# Editing a nanobody against ribosomal protein bL17

A tyrosine sits at the end of a helix in large ribosomal subunit protein bL17 from Mycoplasma pneumoniae, just before the chain turns through a glycine into a strand. This protein was the target for a 116-residue nanobody.

Target sequence: MSYINKPGKTSAWRVMTVRQQVSAVLAYGKIETTLKKAKNTQKRLDKLITLAKVDNFNNRRQVKKWLLNTNLFDVDQLMDHLFSKVAPKYEKTPGGYSRVLKLGPRRGDATEMAILQLTDAKYK

Starting nanobody: QLQLVESGGGLVQAGGSLRLSCTASGSTNVMGWFRQGPGKEREFVAYIIDYLSTPYYADSVKGRFTISRDNAKNTLYLQMNSLKSEDTAVYYCAAIEPPYGATKVWGKGTRVTVSS

The predicted pose of the binder on its target:
Amino acid sequence: MSYINKPGKTSAWRVMTVRQQVSAVLAYGKIETTLKKAKNTQKRLDKLITLAKVDNFNNRRQVKKWLLNTNLFDVDQLMDHLFSKVAPKYEKTPGGYSRVLKLGPRRGDATEMAILQLTDAKYK
Amino acid sequence: QLQLVESGGGLVQAGGSLRLSCTASGSTNVMGWFRQGPGKEREFVAYIIDYLSTPYYADSVKGRFTISRDNAKNTLYLQMNSLKSEDTAVYYCAAIEPPYGATKVWGKGTRVTVSS
Repeated sequence: MSYINKPGKTSAWRVMTVRQQVSAVLAYGKIETTLKKAKNTQKRLDKLITLAKVDNFNNRRQVKKWLLNTNLFDVDQLMDHLFSKVAPKYEKTPGGYSRVLKLGPRRGDATEMAILQLTDAKYK
Repeated sequence: QLQLVESGGGLVQAGGSLRLSCTASGSTNVMGWFRQGPGKEREFVAYIIDYLSTPYYADSVKGRFTISRDNAKNTLYLQMNSLKSEDTAVYYCAAIEPPYGATKVWGKGTRVTVSS
């Protein structure tokens, strides 16, 4: 074993799912997904918002690696949205910019569903 | 299925004002206005994202148009001031359905004509 940590093909697919879902939450404010995906996406979402609090070239480059086009914003628009609108709203929030709300099992395979949403931006 | 109904279009002289309304049949996180002038593609005008409260505007309408929303009535407004002939278009209300925003929903449009 030449590696301590070894990303697999499942890891690559999970990264693409996280990219899609982070982009959607930043654009629309919330998404519905499986509980497991919501928690994984939340971890990345929080990191991206923390990075976006400091607007510089290195942070923009690191954030851009995780974003995809949405039906509302392309990647460049979503970058500007995150750095100029979303991150400033959470400037004084010490941790946690989102929450996961459990919805219970879906039909078919009984997989636990959840809503991942950005916390209370309406009061600003 | 979410439905959007626009109203408030009409004929107005250049420099005048007009207010458009769009009533949604249900709640949604993102609503906005697009417009399509004669022989042109549909273009973005303004939108508001529920969780930010801060609206976005196309450069061509900044300072002249104001978007606002009454969540209790599920109604979106577009106040259009200092109208110009180039603002002549069919104005469409649009919304993004919640799960991923995979589907953009459109109203039927309301016609605005600005005479010189």

Every structure and binding outcome here came from prediction, and none was measured. A script chose the edits, and each mutant was built on and compared with the reference, the best design up to that point. Numbering runs sequentially along each chain and follows no antibody scheme. The first reference was the starting nanobody, which could not be placed reliably on the target.

## Tyr51Phe + Pro99Gly + Tyr100Arg

Against the reference, Tyr51Phe + Pro99Gly + Tyr100Arg was predicted to be worse. The mutant lost a hydroxyl from the second binding loop, CDR2, and gained flexibility and a positive charge in CDR3. Neither design had a dependable pose from which to read a cause.

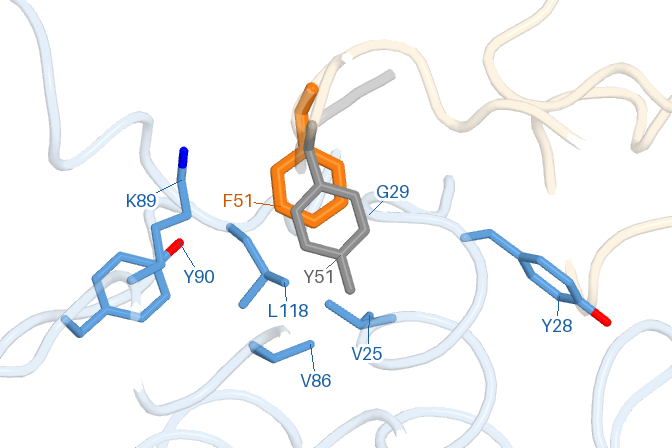
Tyr51Phe, with the old side chain gray, the new one orange, and target residues including Tyr28, Gly29 and Leu118 blue. In every panel, a dashed line is a polar contact in that particular model; some don't hold up in repeat predictions, and the text doesn't count them.

## Ile49Asn

It seemed that Ile49Asn, placed in the reference, was unfavorable to predicted binding. A branched hydrocarbon near the start of CDR2 became a polar amide, but its partners were uncertain both before and after.

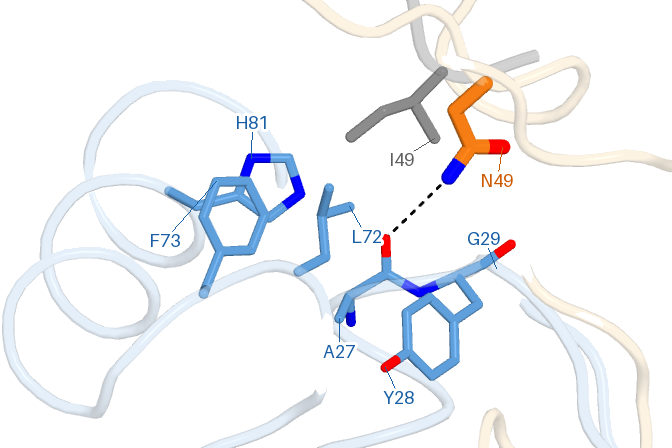
Ile49Asn, with target residues including Ala27, Tyr28 and His81.

## Asn29Trp + Pro99Tyr + Gly101Tyr

Asn29Trp + Pro99Tyr + Gly101Tyr probably left the modelled binding about as tight as before. Adding large aromatic side chains to CDR1 and CDR3 did not settle the pose, and the edits were dropped.

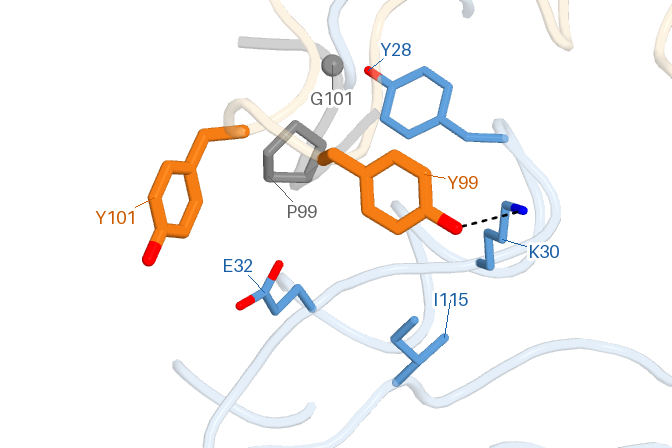
Pro99Tyr and Gly101Tyr, with target Tyr28, Lys30, Glu32 and Ile115.

## Tyr56Pro + Gly101Tyr + Lys104Gln

Compared with the reference, Tyr56Pro + Gly101Tyr + Lys104Gln came out worse in the prediction. Proline may have disturbed the strand following CDR2, but two CDR3 edits came with it and there were no trustworthy contacts to check.

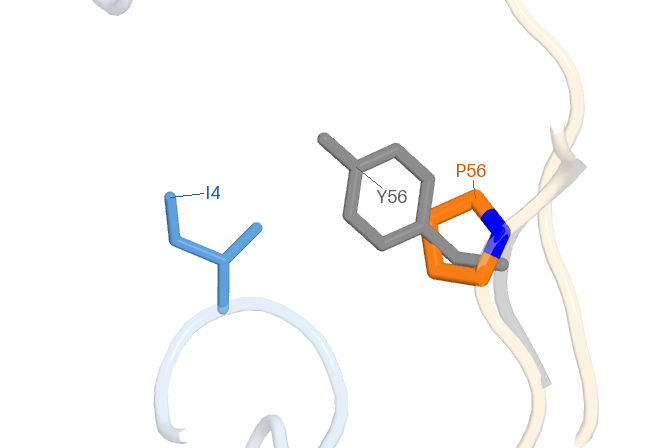
Tyr56Pro, with the old binder overlaid on the new pose and target Ile4 shown.

## Asn29Asp + Tyr47Pro + Ile49Asn + Tyr56His

In the reference, Asn29Asp + Tyr47Pro + Ile49Asn + Tyr56His appeared inconsequential for computed binding and was not kept. Both tyrosines flanking CDR2 were replaced, though a tie between two poorly placed designs says little about their value.

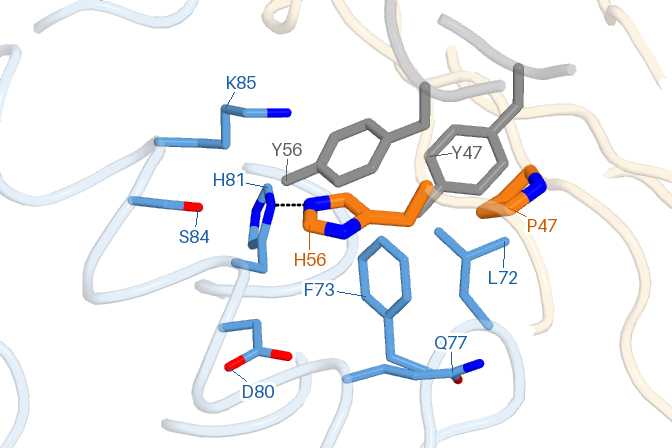
Tyr56His and Tyr47Pro, with target residues including Phe73, Asp80 and His81.

## Tyr51Gln

Tyr51Gln probably left the nanobody binding less tightly, as modelled. A CDR2 ring gave way to a flexible amide. The pose remained uncertain, so no particular contact explained the loss.

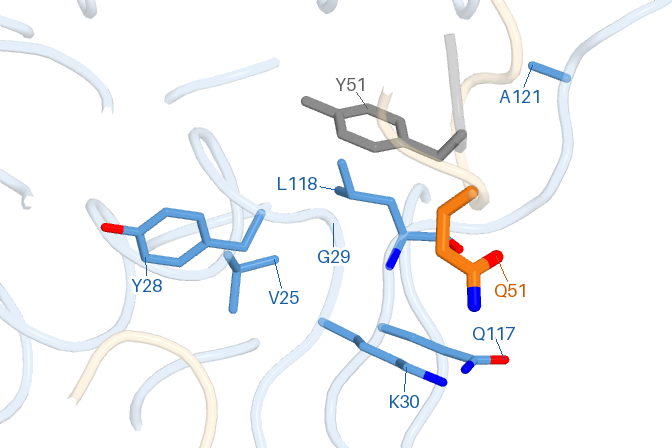
Tyr51Gln, with target residues including Gly29, Gln117 and Leu118.

## Thr54Ile + Tyr100Arg + Ala102Ser + Thr103Ser

Set against the reference, Thr54Ile + Tyr100Arg + Ala102Ser + Thr103Ser was predicted to be better, and it became the new reference. There was now a credible pose. The binder's Ile54 lay against the target's helical His81, Lys85 and Lys89, and its Ser102 made a backbone hydrogen bond to target Asn71. Binder Arg100 and Ser103 had no consistent partners.

Lysines have long hydrocarbon stems, so this charged patch could plausibly suit isoleucine better than threonine. With four edits arriving together, however, none could be given the credit.

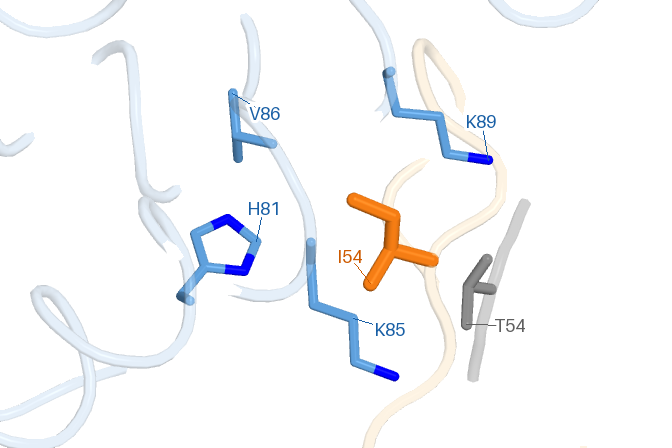
Thr54Ile, with target His81, Lys85, Val86 and Lys89.

## Asn29Tyr + Tyr51Ser + Ser53Tyr + Ile54Asn

Asn29Tyr + Tyr51Ser + Ser53Tyr + Ile54Asn seemed strongly unfavorable to predicted binding. In the reference, binder Asn29 rested on target Lys30, while binder Tyr51 covered target Gly29 and Gln117 and hydrogen-bonded to the latter. The mutant had no reliable pose. Removing that ring and making position 54 polar may have cost two packing patches at once, although the added tyrosines could also have interfered.

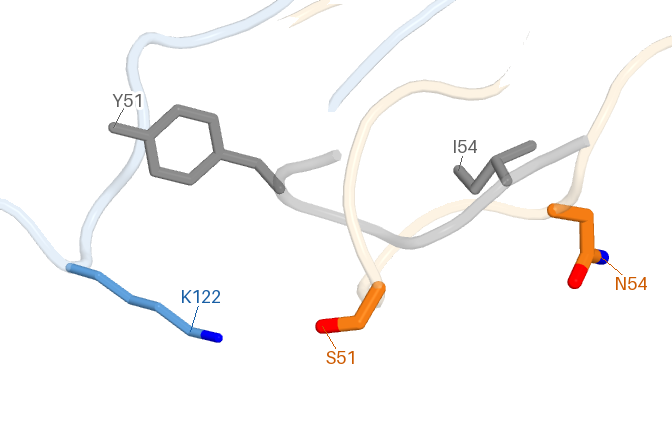
Tyr51Ser and Ile54Asn, with the old binder overlaid on the new pose and target Lys122 shown.

## Ile49Asn

Ile49Asn probably weakened the modelled binding of this reference. The binder's Ile49 had leaned on target Tyr28, and with asparagine the pose became uncertain. That nonpolar contact may have mattered in this particular arrangement of the loops.

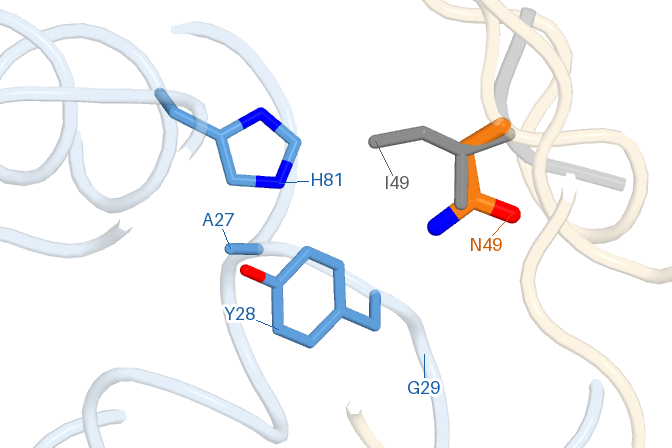
Ile49Asn, with target Ala27, Tyr28, Gly29 and His81.

## Ile49Thr + Leu52Tyr + Pro99His

Relative to the reference, Ile49Thr + Leu52Tyr + Pro99His was computed to be far worse, with no dependable pose. Binder Leu52 had nestled against target Val86 and Lys89, making a backbone hydrogen bond to that lysine, and tyrosine may have been too large there. The mutant also altered binder Ile49, which lay on target Tyr28, and binder Pro99, which only grazed target Glu32.

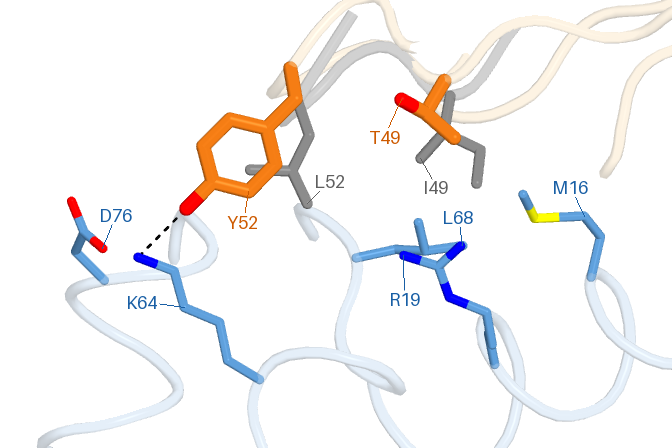
Leu52Tyr and Ile49Thr, with the old binder overlaid on the new pose and target residues including Met16, Arg19 and Leu68.

## Asn29Asp + Ile49Lys + Ile54Asn + Tyr56Arg

Placed in the reference, Asn29Asp + Ile49Lys + Ile54Asn + Tyr56Arg looked highly unfavorable to predicted binding. Binder Tyr56 had spanned target Phe73, His81 and Lys85, hydrogen-bonding to the histidine. Replacing it and both isoleucines with charged or polar groups plausibly removed much of the packing, and arginine might also have been repelled by the target's lysines. No clear pose remained to confirm this.

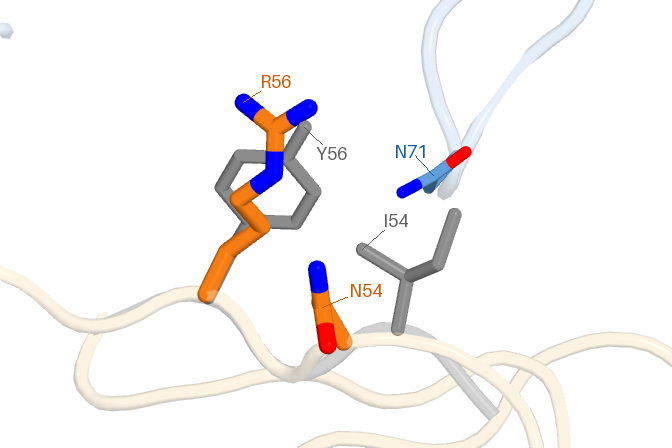
Tyr56Arg and Ile54Asn, with the old binder overlaid on the new pose and target Asn71 shown.

## Ile49Asn + Ile96Val + Pro99Leu + Gly101Val

Ile49Asn + Ile96Val + Pro99Leu + Gly101Val probably loosened the computed binding, and the placement became unreliable. Binder Ile96 had contacted target Tyr28 and Leu72, which the shorter valine might reach less well. But Ile49Asn alone had already hurt this reference, so the CDR3 edits need not have been responsible.

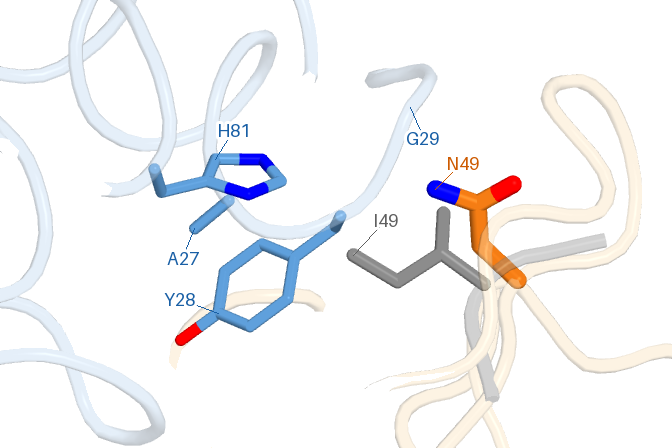
Ile49Asn in the combined mutant, with target Ala27, Tyr28, Gly29 and His81.

## Tyr51Phe + Pro55Glu + Pro99Gly

Against the reference, Tyr51Phe + Pro55Glu + Pro99Gly was predicted to be better and was carried forward. Binder Phe51 gave up the tyrosine's contacts with target Gly29 and Gln117 and merely brushed Leu118. Binder Glu55 just reached target Lys85, and the new glycine had no steady partner. Packing was also lost between binder Val30 and target Leu72, and between binder Ile54 and target Lys89.

These contacts did not explain the gain. Removing two prolines may have let the loops relax.

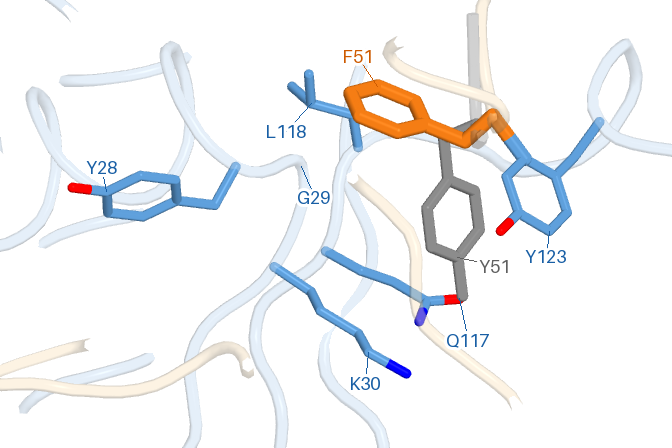
Tyr51Phe, with target residues including Gly29, Gln117 and Leu118.

## Asp50Leu + Glu55Thr + Pro98Val

Asp50Leu + Glu55Thr + Pro98Val seemed slightly favorable to modelled binding, and this mutant became the reference. Binder Val98 settled against target Lys30, which proline had only skimmed, perhaps another case of a branched side chain suiting a lysine stem. Binder position 50 still had no steady contact, and position 55 remained marginal. Elsewhere, binder Ser102 gained a hydrogen bond to target Tyr28, while binder Ile96 came away from target Leu72. The small gain could not be assigned to one edit.

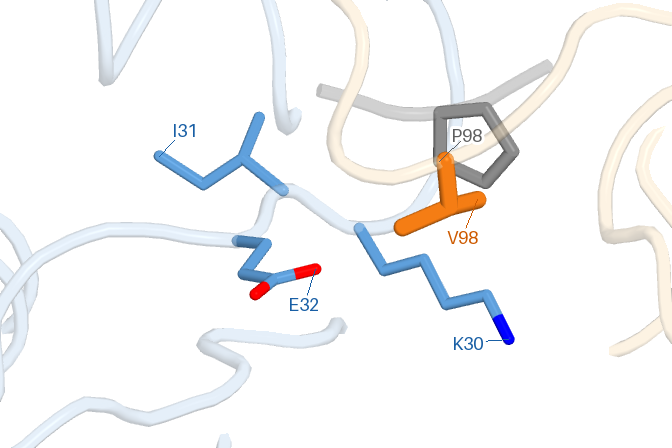
Pro98Val, with target Lys30, Ile31 and Glu32.

## Ile49Asn

Ile49Asn probably left this reference binding more tightly in the prediction, and it was kept. By now the binder's Ile49 no longer rested on target Tyr28 and only grazed Ala27 and His81. Asparagine instead hydrogen-bonded to the backbone of target Tyr28.

The binder's framework engaged as well: Phe34 met target Leu72, Phe44 met target Phe73, and Tyr47 hydrogen-bonded to the backbone of target Ala27. In exchange, binder Ile54 left target His81, and binder Tyr56 lost its hydrogen bond to that histidine and its packing against target Lys85.

The same single edit had twice been unfavorable. I infer that the intervening edits had shifted the loop, so that isoleucine contributed little and an amide could reach the target's backbone.

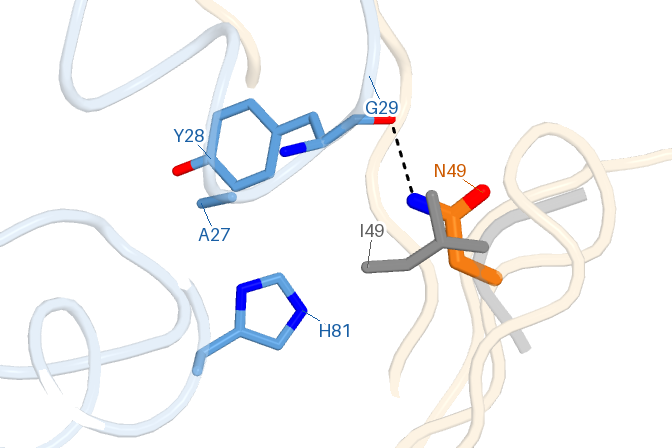
Ile49Asn, shown with Ala27, Tyr28, Gly29 and His81 of the target.

## Leu52Trp + Ile54Tyr + Ile96Phe + Ser103Tyr

Compared with the reference, Leu52Trp + Ile54Tyr + Ile96Phe + Ser103Tyr was computed to be far worse. Binder Leu52 had fitted against target Gly29 and Leu118, binder Ile54 against target Lys85, Val86 and Lys89, and binder Ile96 against target Tyr28. The mutant could not be placed with confidence, possibly because aromatic rings overfilled spaces that aliphatic side chains already occupied.

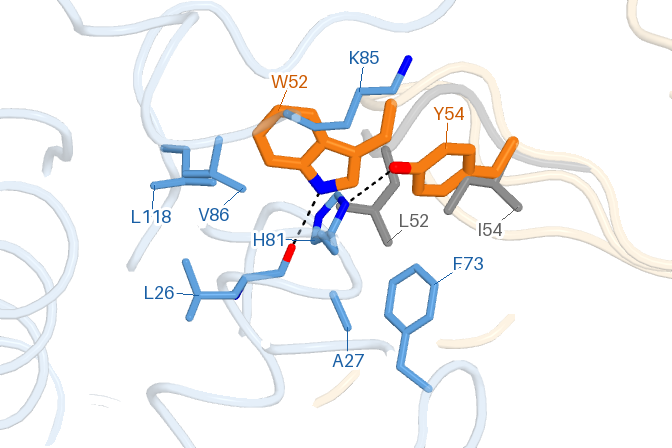
Leu52Trp and Ile54Tyr, with the old binder overlaid on the new pose and target residues including Lys85, Val86 and Leu118.

## Leu52Trp + Gly99Lys + Lys104Ser

In the reference, Leu52Trp + Gly99Lys + Lys104Ser appeared very unfavorable to predicted binding, and the pose became uncertain. Binder Lys104 had lain along target Asn71 and hydrogen-bonded to its backbone, a reach serine would struggle to match. Every mutant with an aromatic residue at binder position 52 had now fared far worse, which suggested a size limit, although none tested it alone.

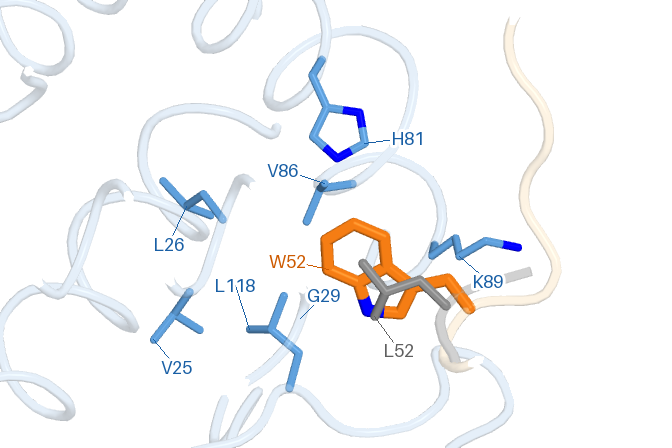
Leu52Trp, with target residues including Gly29, Val86, Lys89 and Leu118.

## Gly101Trp

Gly101Trp probably left the modelled binding about as tight, and it was not adopted. The glycine had lightly touched target Asn71, whereas the indole found no lasting partner. Binder Ser53, Ile96 and Val98 gained packing against target Lys122, Asn71 and Tyr28, respectively, while binder Tyr56 lost a hydrogen bond to the backbone of target Gln77. The bulk was presumably tolerated because it stayed outside the interface.

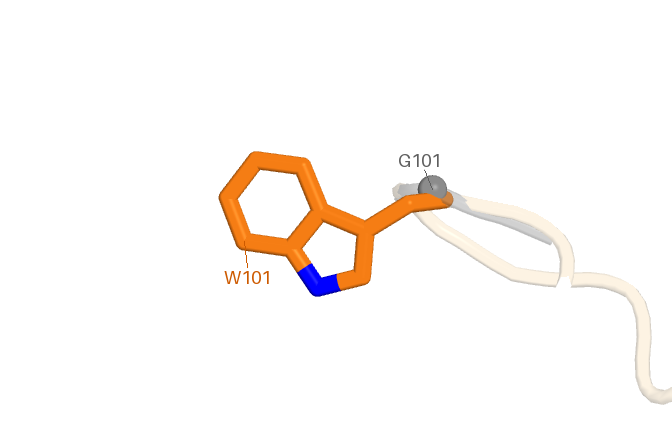
Gly101Trp, with no target residue near enough to draw.

## Phe51Asn + Val98Gln + Arg100Leu

Against the reference, Phe51Asn + Val98Gln + Arg100Leu was predicted to be roughly equivalent, so the reference stood. Binder Phe51 had been lying on target Gly29 and Gln117; asparagine contacted target Gly29 and Lys30 and hydrogen-bonded to the backbone of Tyr28. Binder Leu100 kept the contact with target Met113, added Glu32, and removed a positive charge near target Arg106. However, binder Gln98 scarcely reached target Lys30, and binder Ser102 lost its backbone hydrogen bond to target Asn71. Gains and losses may have cancelled.

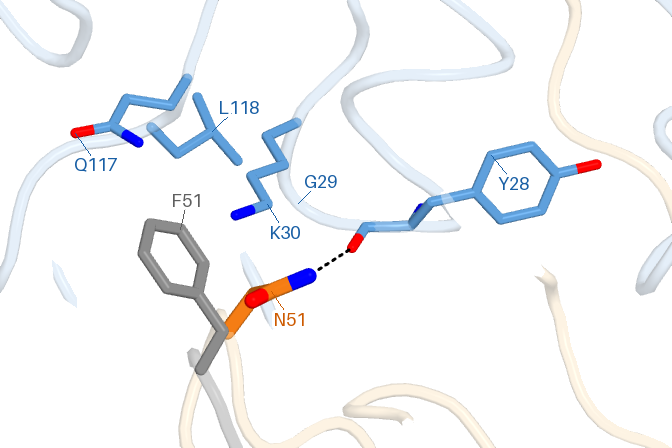
Phe51Asn, with target residues including Tyr28, Gly29 and Lys30.

## The final design and what the target wants

The best design carried Ile49Asn + Asp50Leu + Tyr51Phe + Thr54Ile + Pro55Thr + Pro98Val + Pro99Gly + Tyr100Arg + Ala102Ser + Thr103Ser. It was predicted to be far better than the start, with moderate confidence in its interface.

Final sequence: QLQLVESGGGLVQAGGSLRLSCTASGSTNVMGWFRQGPGKEREFVAYINLFLSITYYADSVKGRFTISRDNAKNTLYLQMNSLKSEDTAVYYCAAIEVGRGSSKVWGKGTRVTVSS

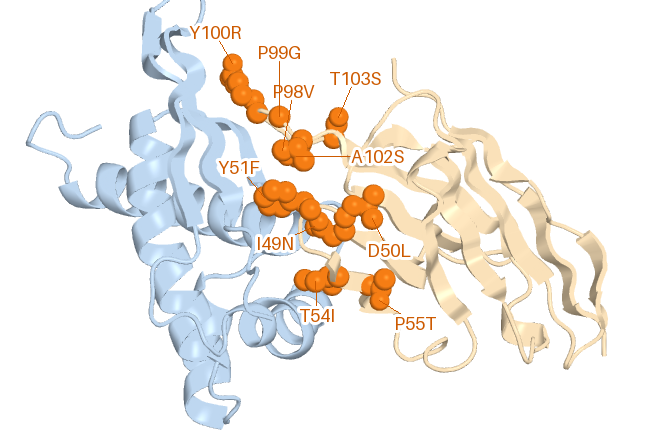
The whole final complex, with the target pale blue, the binder pale orange, and side chains that differ from the start as orange spheres.

The predictions favor a binder that surrounds target Tyr28 with modest side chains, here Val30, Ile96 and Ser102, and hydrogen-bonds to the backbone at that helix end through Tyr47 and Asn49. The asparagine was the only edit to improve the prediction on its own, and it did so only after the isoleucine it replaced had lost its packing.

They also favor aromatic residues at binder positions 34, 44, 47 and 56 over the target's Leu72, Phe73 and His81 patch. Medium aliphatic side chains appear to suit the neighboring surfaces: binder Leu52 against target Gly29 and Leu118, binder Ile54 among target Lys85, Val86 and Lys89, and binder Val98 on target Lys30. Binder Ser102 and Lys104 hold target Asn71 through hydrogen bonds. Binder positions 51, 100 and 101 look more permissive, and two like-charge pairings remain: binder Arg100 near target Arg106, and binder Asp59 near target Asp80.

The predictions argue against aromatic bulk at binder position 52, asparagine or tyrosine at 54, and giving up Tyr56 once it is engaged, although each warning rests on mutants with several edits.